Researcher: The target is a bacterial acyl carrier protein: MADIETRVKEIIAEQLKVDDVANVTNEASFIDDLGADSLDTVQLIMELESEFDIEIPDEESTKIKTVQDAIDFIKANAK

The starting antibody Fv, numbered sequentially along each chain, is: VH: QVQLQESGPGLVAPSQSLSITCTVSGFPLARRVLNWVRQPPGKGLEWLGMIKLNGDTGYNSALKSRLSISKDNSKSQVFLKMNSLHTDDTARYYCARSGMASFPYWGQGTTLTVSS VL: DIVLTQSPASLSASVGETVTITCRASGNINSYLAWYQQKQGKSPQLLVYYADNLADGVPSRFSGSGSGTQYSLKINSLQPEDFGSYYCQHSGLRTSTFGGGTKLEIK

A model of the two together, with the target as the first chain:
């Protein structure tokens, strides 16, 4: 099975312009650790929705603050 | 219900330009990635390029100099333009929506014949 | 650029047989590999995504496997409706590529 974690980290690195995907650690906060602003976070959520063919309700998207939060949500909701 | 439908000119002369439209429904185009793929008669699938949510594009490196992909989110339309057509560009042209590192949704395709 | 080498280019098999189609990548693709079936005159249909996940509605006689650079599509107990062409595909974040295809004919 493909590694959802790896794919999520690649998307985050591209979207937030992190030079080395190894710096996108599971514990990293989008805003505090990876330099995202609130617009970056919205765009990141949209890219994840597109990649994994899911819809993330606004109330759920506000709970997705770290790399691990994104991985957990996608694993629970991806087909 | 996700639907994709291609439309184009059918027959064009060499050296002319191709313009094909993919009209989508059942999802907002602003929230998904669209791709163009072609298939010459009796041959395999060839990925041409893609357009991301924000309008950024990616292209097949062998064809990049001749391709342009754009979209109009308000009309739910994605456009493929290919310049300097050759008879080798005769193919069925498909649009497809990305998901799960794959293309789960395809249009029916539209045939382009490039003939002198 | 990733190149996918698909084999065999064509094969014939009888109803009830099991066949395996392979796809080799020129570099590690981390299981970002899909398989498609295309019947004559129709659009491709997704069979497998992420190397080993069956798409909705695909019969369980189809299965994908592999990792790294080596991937396979296996079709158990071939049925008459399984004839057609099969393609593997890799998608990066901004690029995609298809294998050359395998034509499966049912005897």
């Amino acid at each position: 099975m493909a590694d959802i974690e790896t794919r999520v980290k690649e998307i985050i690195a591209e979207q937030l312009k992190v030079d080395d995907v190894a710096n996108v650690t599971n514990e990293a906060s989008f805003i505090d650790d990876l330099g995202a602003d609130s617009l970056d976070t919205v765009q990141l959520i949209m890219e994840l929705e597109s990649e994994f063919d899911i819809e993330i309700p606004d109330e759920e998207s506000t709970k997705i603050k770290t790399v691990q939060d994104a991985i957990d949500f996608i694993k629970a909701n991806a087909k | 219900q996700v639907q994709l439908q291609e439309s184009g000119p059918g027959l064009v002369a060499p050296s002319q330009s191709l313009s094909i439209t993919c009209t989508v429904s059942g999802f907002p185009l602003a929230r998904r990635v669209l791709n163009w793929v072609r298939q010459p008669p009796g041959k395999g699938l060839e990925w041409l390029g893609m357009i991301k949510l924000n309008g950024d594009t990616g292209y097949n490196s062998a064809l990049k100099s001749r391709l342009s992909i754009s979209k109009d989110n308000s009309k739910s339309q994605v456009f493929l333009k290919m310049n300097s057509l050759h008879t080798d560009d005769t193919a069925r042209y498909y649009c497809a929506r990305s998901g799960m590192a794959s293309f789960p949704y395809w249009g029916q395709g539209t045939t382009l014949t490039v003939s002198s | 650029d990733i190149v996918l080498t698909q084999s065999p280019a064509s094969l014939s098999a009888s109803v009830g047989e099991t066949v395996t189609i392979t796809c080799r990548a020129s570099g590690n693709i981390n299981s970002y590999l899909a398989w498609y079936q295309q019947k004559q005159g129709k659009s491709p249909q997704l069979l497998v995504y992420y190397a080993d996940n069956l798409a909705d509605g695909v019969p369980s006689r189809f299965s994908g496997s592999g990792s790294g650079t080596q991937y396979s599509l296996k079709i158990n107990s071939l049925q008459p409706e399984d004839f057609g062409s099969y393609y593997c595909q890799h998608s990066g974040l901004r690029t995609s590529t298809f294998g050359g295809g395998t034509k499966l004919e049912i005897k």

Modeller: Every structure and binding effect here is a computed prediction, not a measurement.

Researcher: What does L:Y32G do? In light-chain CDR-L1, L:Tyr32 rests against target Arg7 and hydrogen-bonds to its backbone.

Modeller: Predicted affinity is about the same, so the starting design remains the current lead. Glycine makes no lasting contact, but new hydrogen bonds from L:Tyr50 to target Glu51 and heavy-chain H:Tyr105 to target Asp53 may compensate.

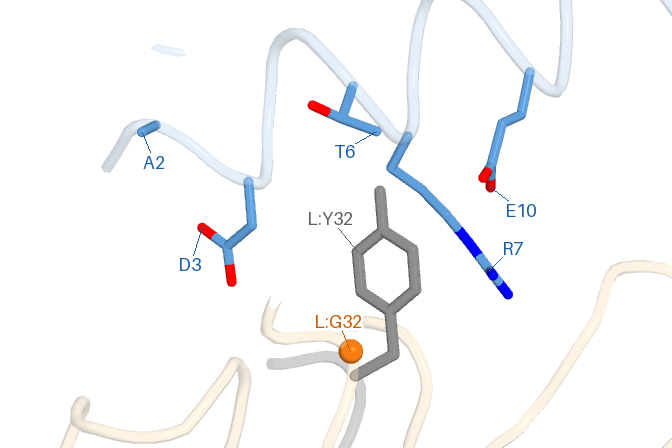
L:Y32G near target Arg7 and Glu10, with the old side chain gray, the new one orange and target residues blue. In every panel, a dashed line is a polar contact in that particular model; the text follows the consensus of the predictions, so the two can differ.

Researcher: And H:A30G/L:N53S/L:S91R/L:L93G? Leaving target residues unprefixed, H:Ala30 grazes Met46 and L:Asn53 grazes Met1. In CDR-L3, the L:Ser91 backbone hydrogen-bonds to Arg7, and L:Leu93 lies against Glu10, Ile11 and Glu14.

Modeller: This mutant is predicted to bind far more weakly. No reliable binding pose emerges. Lost leucine packing or an arginine close to Arg7 could be responsible, but the four edits cannot be separated.

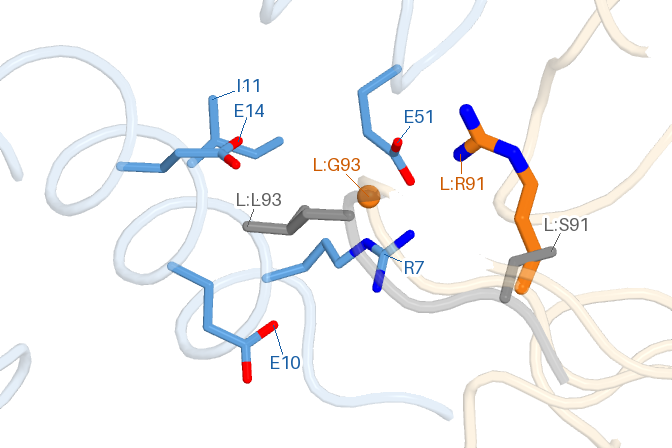
L:S91R/L:L93G laid onto the earlier design's pose, near target Arg7, Ile11 and Glu14.

Researcher: What about L:L93A alone, shortening the leucine that meets Glu10, Ile11 and Glu14?

Modeller: It is expected to reduce affinity sharply. Again the complex cannot be placed with confidence, suggesting that this helix face needs more hydrophobic bulk than a methyl group.

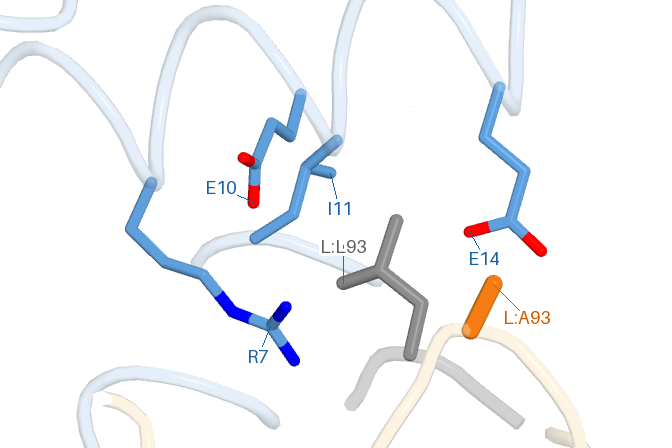
L:L93A beside target Arg7, Glu10, Ile11 and Glu14.

Researcher: H:N54F replaces a CDR-H2 asparagine with no lasting target contact. What follows?

Modeller: The edit is predicted to strengthen binding greatly, and this mutant becomes the current lead. The ring lies across Gln43, Met46 and Glu47, probably burying methionine and the carbon portions of its polar neighbours, a surface asparagine leaves unused.

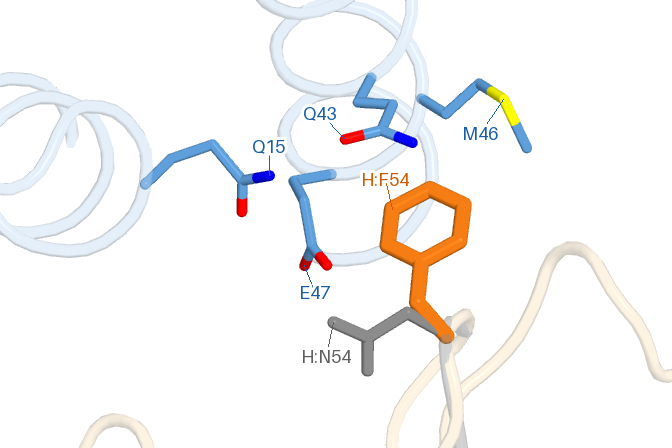
H:N54F beside target Gln43, Met46 and Glu47.

Researcher: How does H:A30S/H:G99K/L:S31V/L:L93F fare? H:Ala30 grazes Met46, and H:Gly99 in CDR-H3 skims Ser50, Glu51 and Asp53. L:Ser31 touches Ala2, while L:Leu93 covers Glu10, Ile11 and Glu14.

Modeller: It is predicted to bind more tightly, so all four edits enter the current lead. H:Lys99 forms a salt bridge with Asp53, and L:Phe93 adds Arg7 to the leucine's contacts. H:Ser30 stays peripheral and L:Val31 loses Ala2. Elsewhere, L:Tyr32 shifts its hydrogen bond to Glu10, H:Lys52 loses its bridge to Glu14, and H:Phe54 leaves Glu47. The charge pair and broader ring are plausible contributors, though neither is isolated.

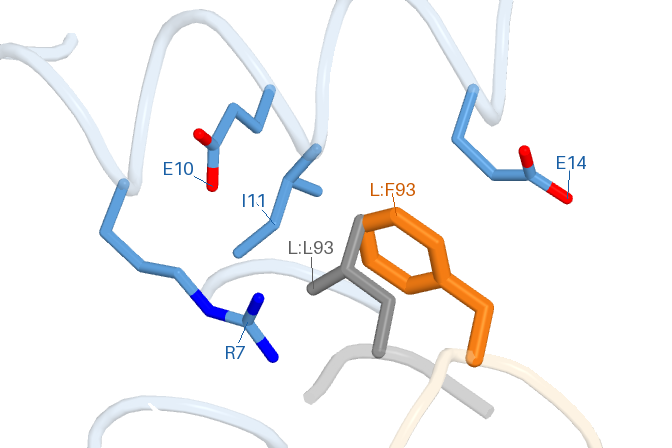
L:L93F beside target Arg7, Glu10, Ile11 and Glu14.

Researcher: L:Tyr32 now contacts Arg7 and Glu10, hydrogen-bonding to the latter. What does L:Y32N change?

Modeller: Expected affinity hardly moves, and the current lead stays. Asparagine keeps the Arg7 contact and the Glu10 hydrogen bond, so the ring seems dispensable.

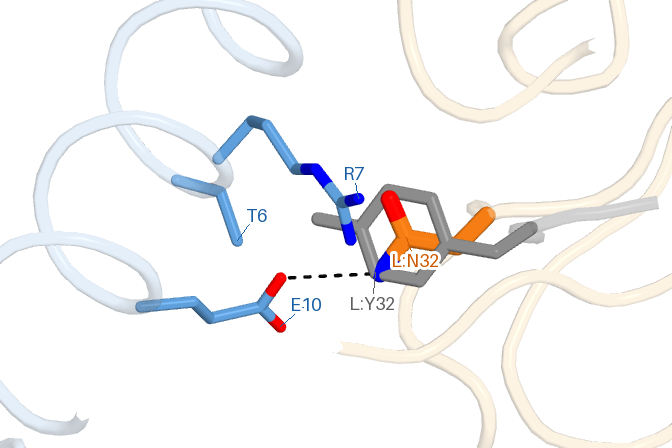
L:Y32N near target Thr6, Arg7 and Glu10.

Researcher: Consider H:L53Q/H:A101G/L:Y32L/L:D52Y. In CDR-H2, H:Leu53 sits against Met46, Glu47 and Ser50. The H:Ala101 backbone hydrogen-bonds to Glu51, L:Tyr32 meets Arg7 and Glu10, and L:Asp52 touches Met1.

Modeller: Together these are predicted to weaken binding greatly. H:Gln53 hydrogen-bonds to the Met46 backbone but packs only against Ser50. H:Gly101 keeps its bond, L:Leu32 loses Glu10, L:Tyr52 merely brushes Asp3, and L:Phe93 leaves Glu10 and Ile11. Poorer hydrophobic packing on both helices may be the cost.

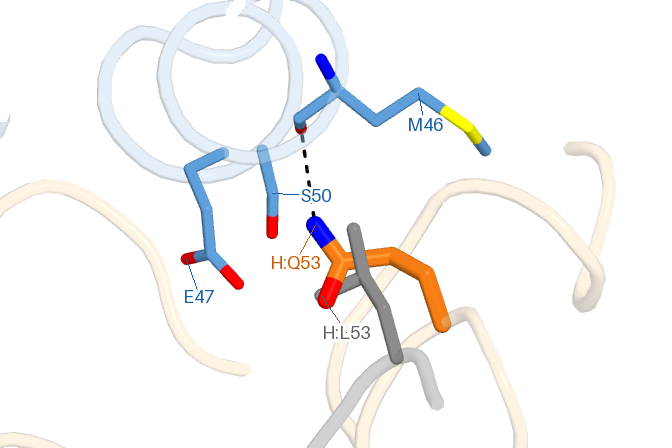
H:L53Q beside target Met46, Glu47 and Ser50.

Researcher: And L:Y32T, at the tyrosine contacting Arg7 and Glu10?

Modeller: Binding is predicted to stay much the same, so tyrosine is retained. Threonine only grazes those residues, but neighbours may compensate: L:Asn30 reaches Thr6, L:Val31 reaches Asp3 and L:Tyr50 reaches Arg7.

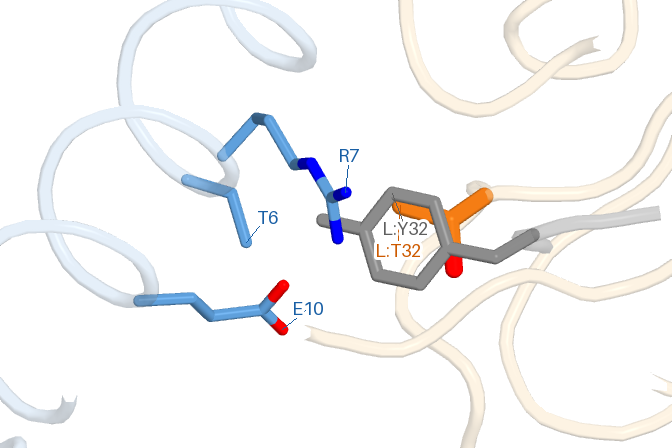
L:Y32T near target Thr6, Arg7 and Glu10.

Researcher: H:L53I swaps the leucine against Met46, Glu47 and Ser50 for its isomer. Does that matter?

Modeller: It is expected to reduce affinity. Isoleucine keeps Met46 and Glu47 but loses Ser50, and two light-chain contacts with Glu10 disappear. Branching nearer the backbone probably fits less well, so shape seems to matter alongside hydrophobicity.

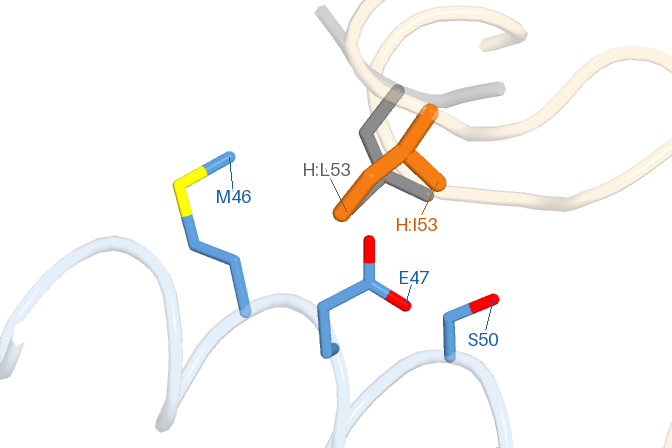
H:L53I beside target Met46, Glu47 and Ser50.

Researcher: What about L:N53Y, at a CDR-L2 asparagine with no persistent contact?

Modeller: Predicted affinity is essentially unchanged, and the edit is not kept. Tyrosine hydrogen-bonds to the Ala2 backbone, but a bond at the target's probably flexible end may offer little over bonding to water.

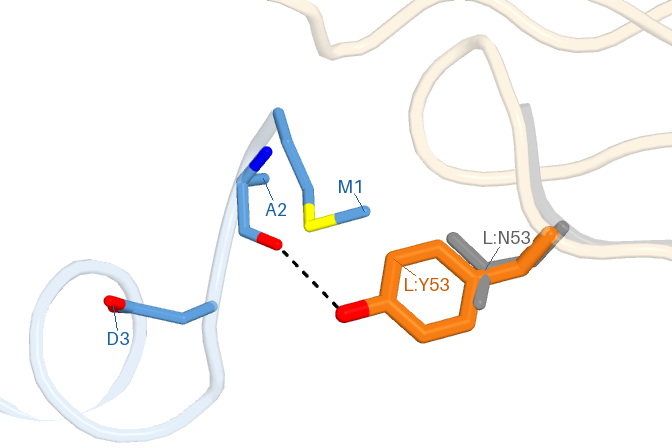
L:N53Y near target Met1, Ala2 and Asp3.

Researcher: Take H:R32Y/H:K99R/H:M100R/H:A101I. H:Arg32 touches Ser50 and, like H:Lys99, forms a salt bridge with Asp53. The H:Met100 and H:Ala101 backbones hydrogen-bond to Glu51, and the methionine leans on Phe52.

Modeller: This mutant is predicted to bind much more weakly. H:Arg99 keeps its bridge, but H:Tyr32 offers Asp53 only a hydrogen bond. H:Arg100 loses Phe52, and H:Ile101 loses the Glu51 bond. Any of these losses could contribute.

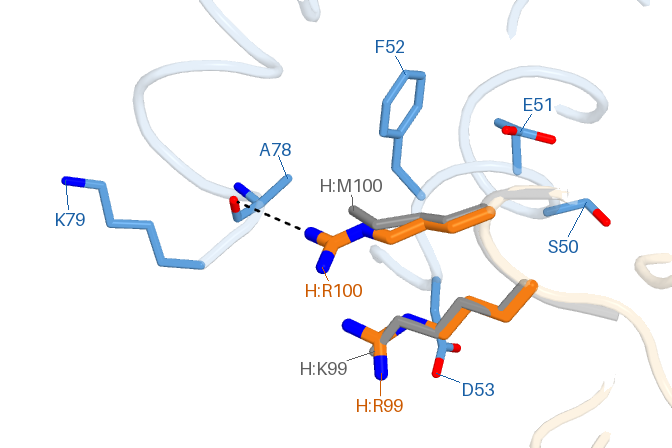
H:K99R/H:M100R near target Glu51, Phe52 and Asp53.

Researcher: How about H:R32S/H:F54M/H:S98T/L:Y32E? H:Arg32 pairs with Asp53, H:Phe54 covers Gln43 and Met46, H:Ser98 skims Ser50, and L:Tyr32 meets Arg7 and Glu10.

Modeller: The combination is expected to reduce affinity severely. With no dependable pose, reasons are tentative: serine cannot supply the salt bridge, and L:Glu32 might repel Glu10.

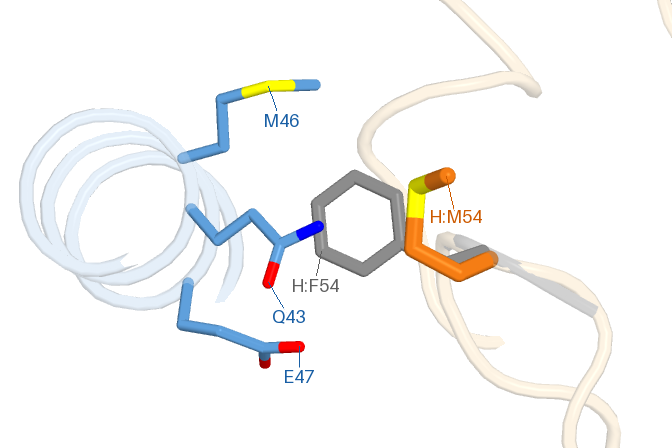
H:F54M laid onto the earlier design's pose, near target Gln43, Met46 and Glu47.

Researcher: H:Lys52 in CDR-H2 now only brushes Glu47. What does H:K52R do?

Modeller: It is predicted to bind about as tightly, leaving the current lead in place. Arginine forms a salt bridge with Glu47, perhaps offset by the cost of shedding water or by L:Tyr32 and L:Phe93 losing Glu10.

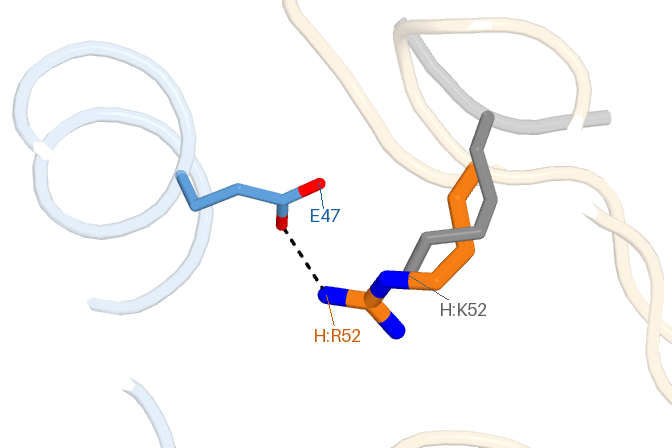
H:K52R beside target Glu47.

Researcher: And H:Y105K, where the CDR-H3 tyrosine just reaches Asp53?

Modeller: That edit is predicted to weaken binding markedly. Lysine finds no stable contact despite the nearby acid. The contacts do not explain so large an effect.

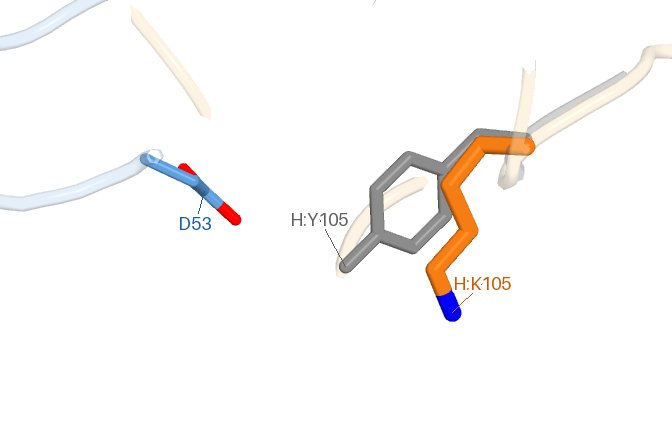
H:Y105K near target Asp53.

Researcher: L:Y50W replaces a CDR-L2 tyrosine that hydrogen-bonds to Glu51. What happens?

Modeller: It is expected to enhance affinity and joins the current lead. Tryptophan spreads across Ala2, Asp3, Ile4, Arg7 and Phe52. This broad packing apparently outweighs losing the tyrosine's hydrogen bond, the H:Lys99 salt bridge and the H:Ala101 bond to Glu51.

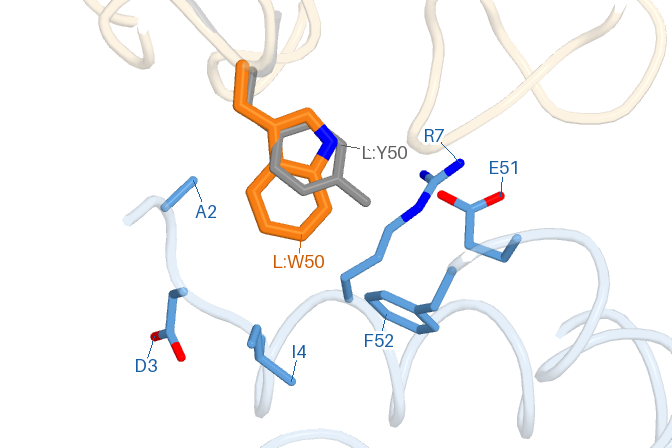
L:Y50W among target Ala2, Asp3, Ile4, Arg7 and Phe52.

Researcher: What of H:S30L/H:V33S/L:Y32D/L:Y49N? H:Ser30, H:Val33 and framework L:Tyr49 lightly touch Met46, Ser50 and Lys79 respectively, while L:Tyr32 contacts Arg7 and Glu10.

Modeller: The mutant is predicted to bind far more weakly. L:Asp32 pairs with Arg7 but sits close to negatively charged Glu10, and L:Phe93 loses both residues. L:Asn49 leaves Lys79, while the edited heavy-chain positions stay marginal. Repulsion and disturbed packing are plausible causes, though no edit is isolated.

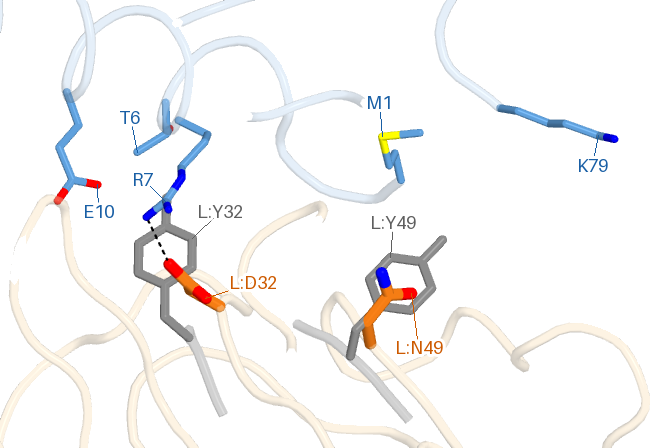
L:Y32D/L:Y49N with target Arg7, Glu10 and Lys79.

Researcher: And H:S98T alone, at the CDR-H3 serine skimming Ser50?

Modeller: No real change in affinity is expected, so serine stays. Threonine touches Ser50 just as lightly, its extra methyl apparently adding nothing useful.

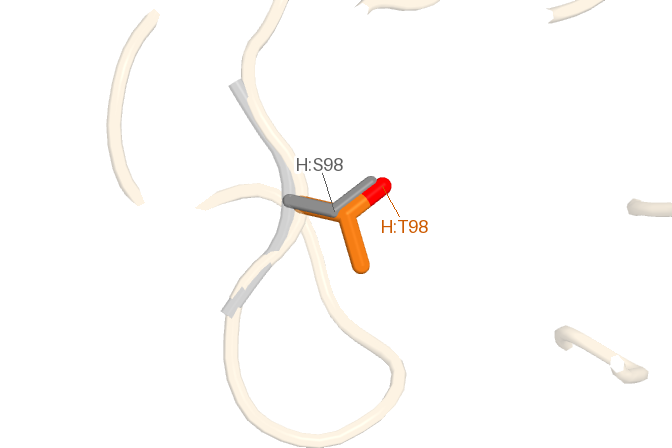
H:S98T, with no target residue close enough to be drawn.

Researcher: How does H:Y105S fare, at the tyrosine grazing Asp53?

Modeller: It is predicted to weaken binding greatly. Serine has no lasting contact, H:Arg97 loses its Asp53 bridge and H:Arg32 leaves Ser50, although H:Lys99 regains its bridge. Since lysine is also costly here, the tyrosine ring may support the shape of CDR-H3.

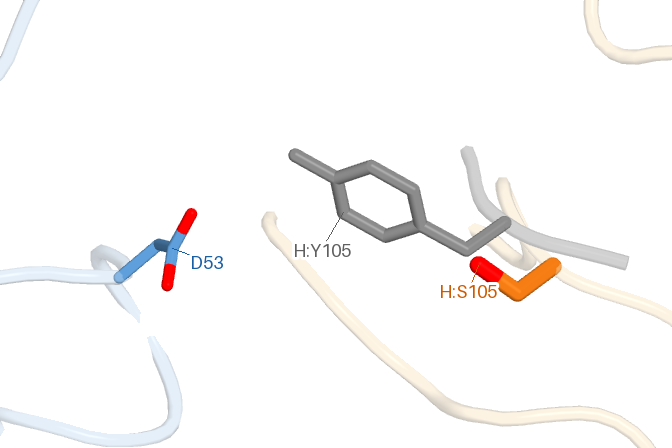
H:Y105S near target Asp53.

Researcher: Which design comes out best overall?

Modeller: The one carrying H:A30S/H:N54F/H:G99K/L:S31V/L:Y50W/L:L93F, which is predicted to bind far more tightly than the start, with a confidently modelled interface: VH: QVQLQESGPGLVAPSQSLSITCTVSGFPLSRRVLNWVRQPPGKGLEWLGMIKLFGDTGYNSALKSRLSISKDNSKSQVFLKMNSLHTDDTARYYCARSKMASFPYWGQGTTLTVSS VL: DIVLTQSPASLSASVGETVTITCRASGNINVYLAWYQQKQGKSPQLLVYWADNLADGVPSRFSGSGSGTQYSLKINSLQPEDFGSYYCQHSGFRTSTFGGGTKLEIK

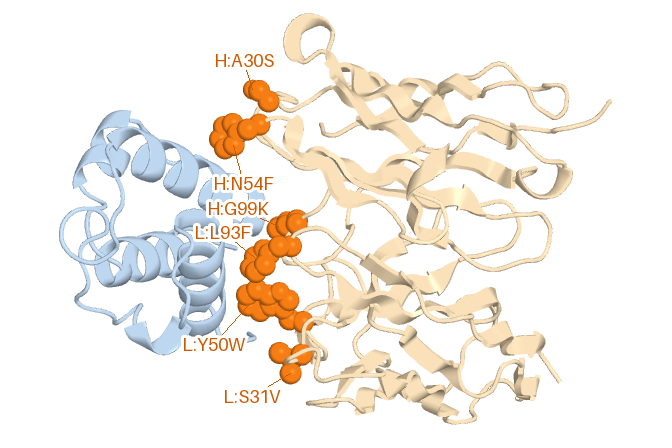
The whole final complex, with the target pale blue, the binder pale orange and side chains that differ from the start as orange spheres.

Researcher: What does this target want from a binder?

Modeller: The predictions favor large hydrophobic side chains against its helices: H:Phe54 on Gln43 and Met46, H:Leu53 on Met46, Glu47 and Ser50, L:Trp50 between the N-terminal residues and Phe52, and leucine or phenylalanine at L:93 over Ile11 and Glu14. The gains from H:Phe54 and L:Trp50 are the ones shown by single edits.

Around that packing, the favored model pairs positive charges with target acids, H:Arg31 with Glu49 and both H:Arg32 and H:Arg97 with Asp53, while H:Met100 holds the Glu51 backbone and touches Phe52. An extra polar contact alone brings little predicted benefit.

The predictions argue against shrinking L:93, changing the branching of H:Leu53, or replacing H:Tyr105 with lysine or serine. L:32 tolerates glycine, asparagine and threonine. Acids there deserve caution beside Glu10, though they appear only alongside other edits.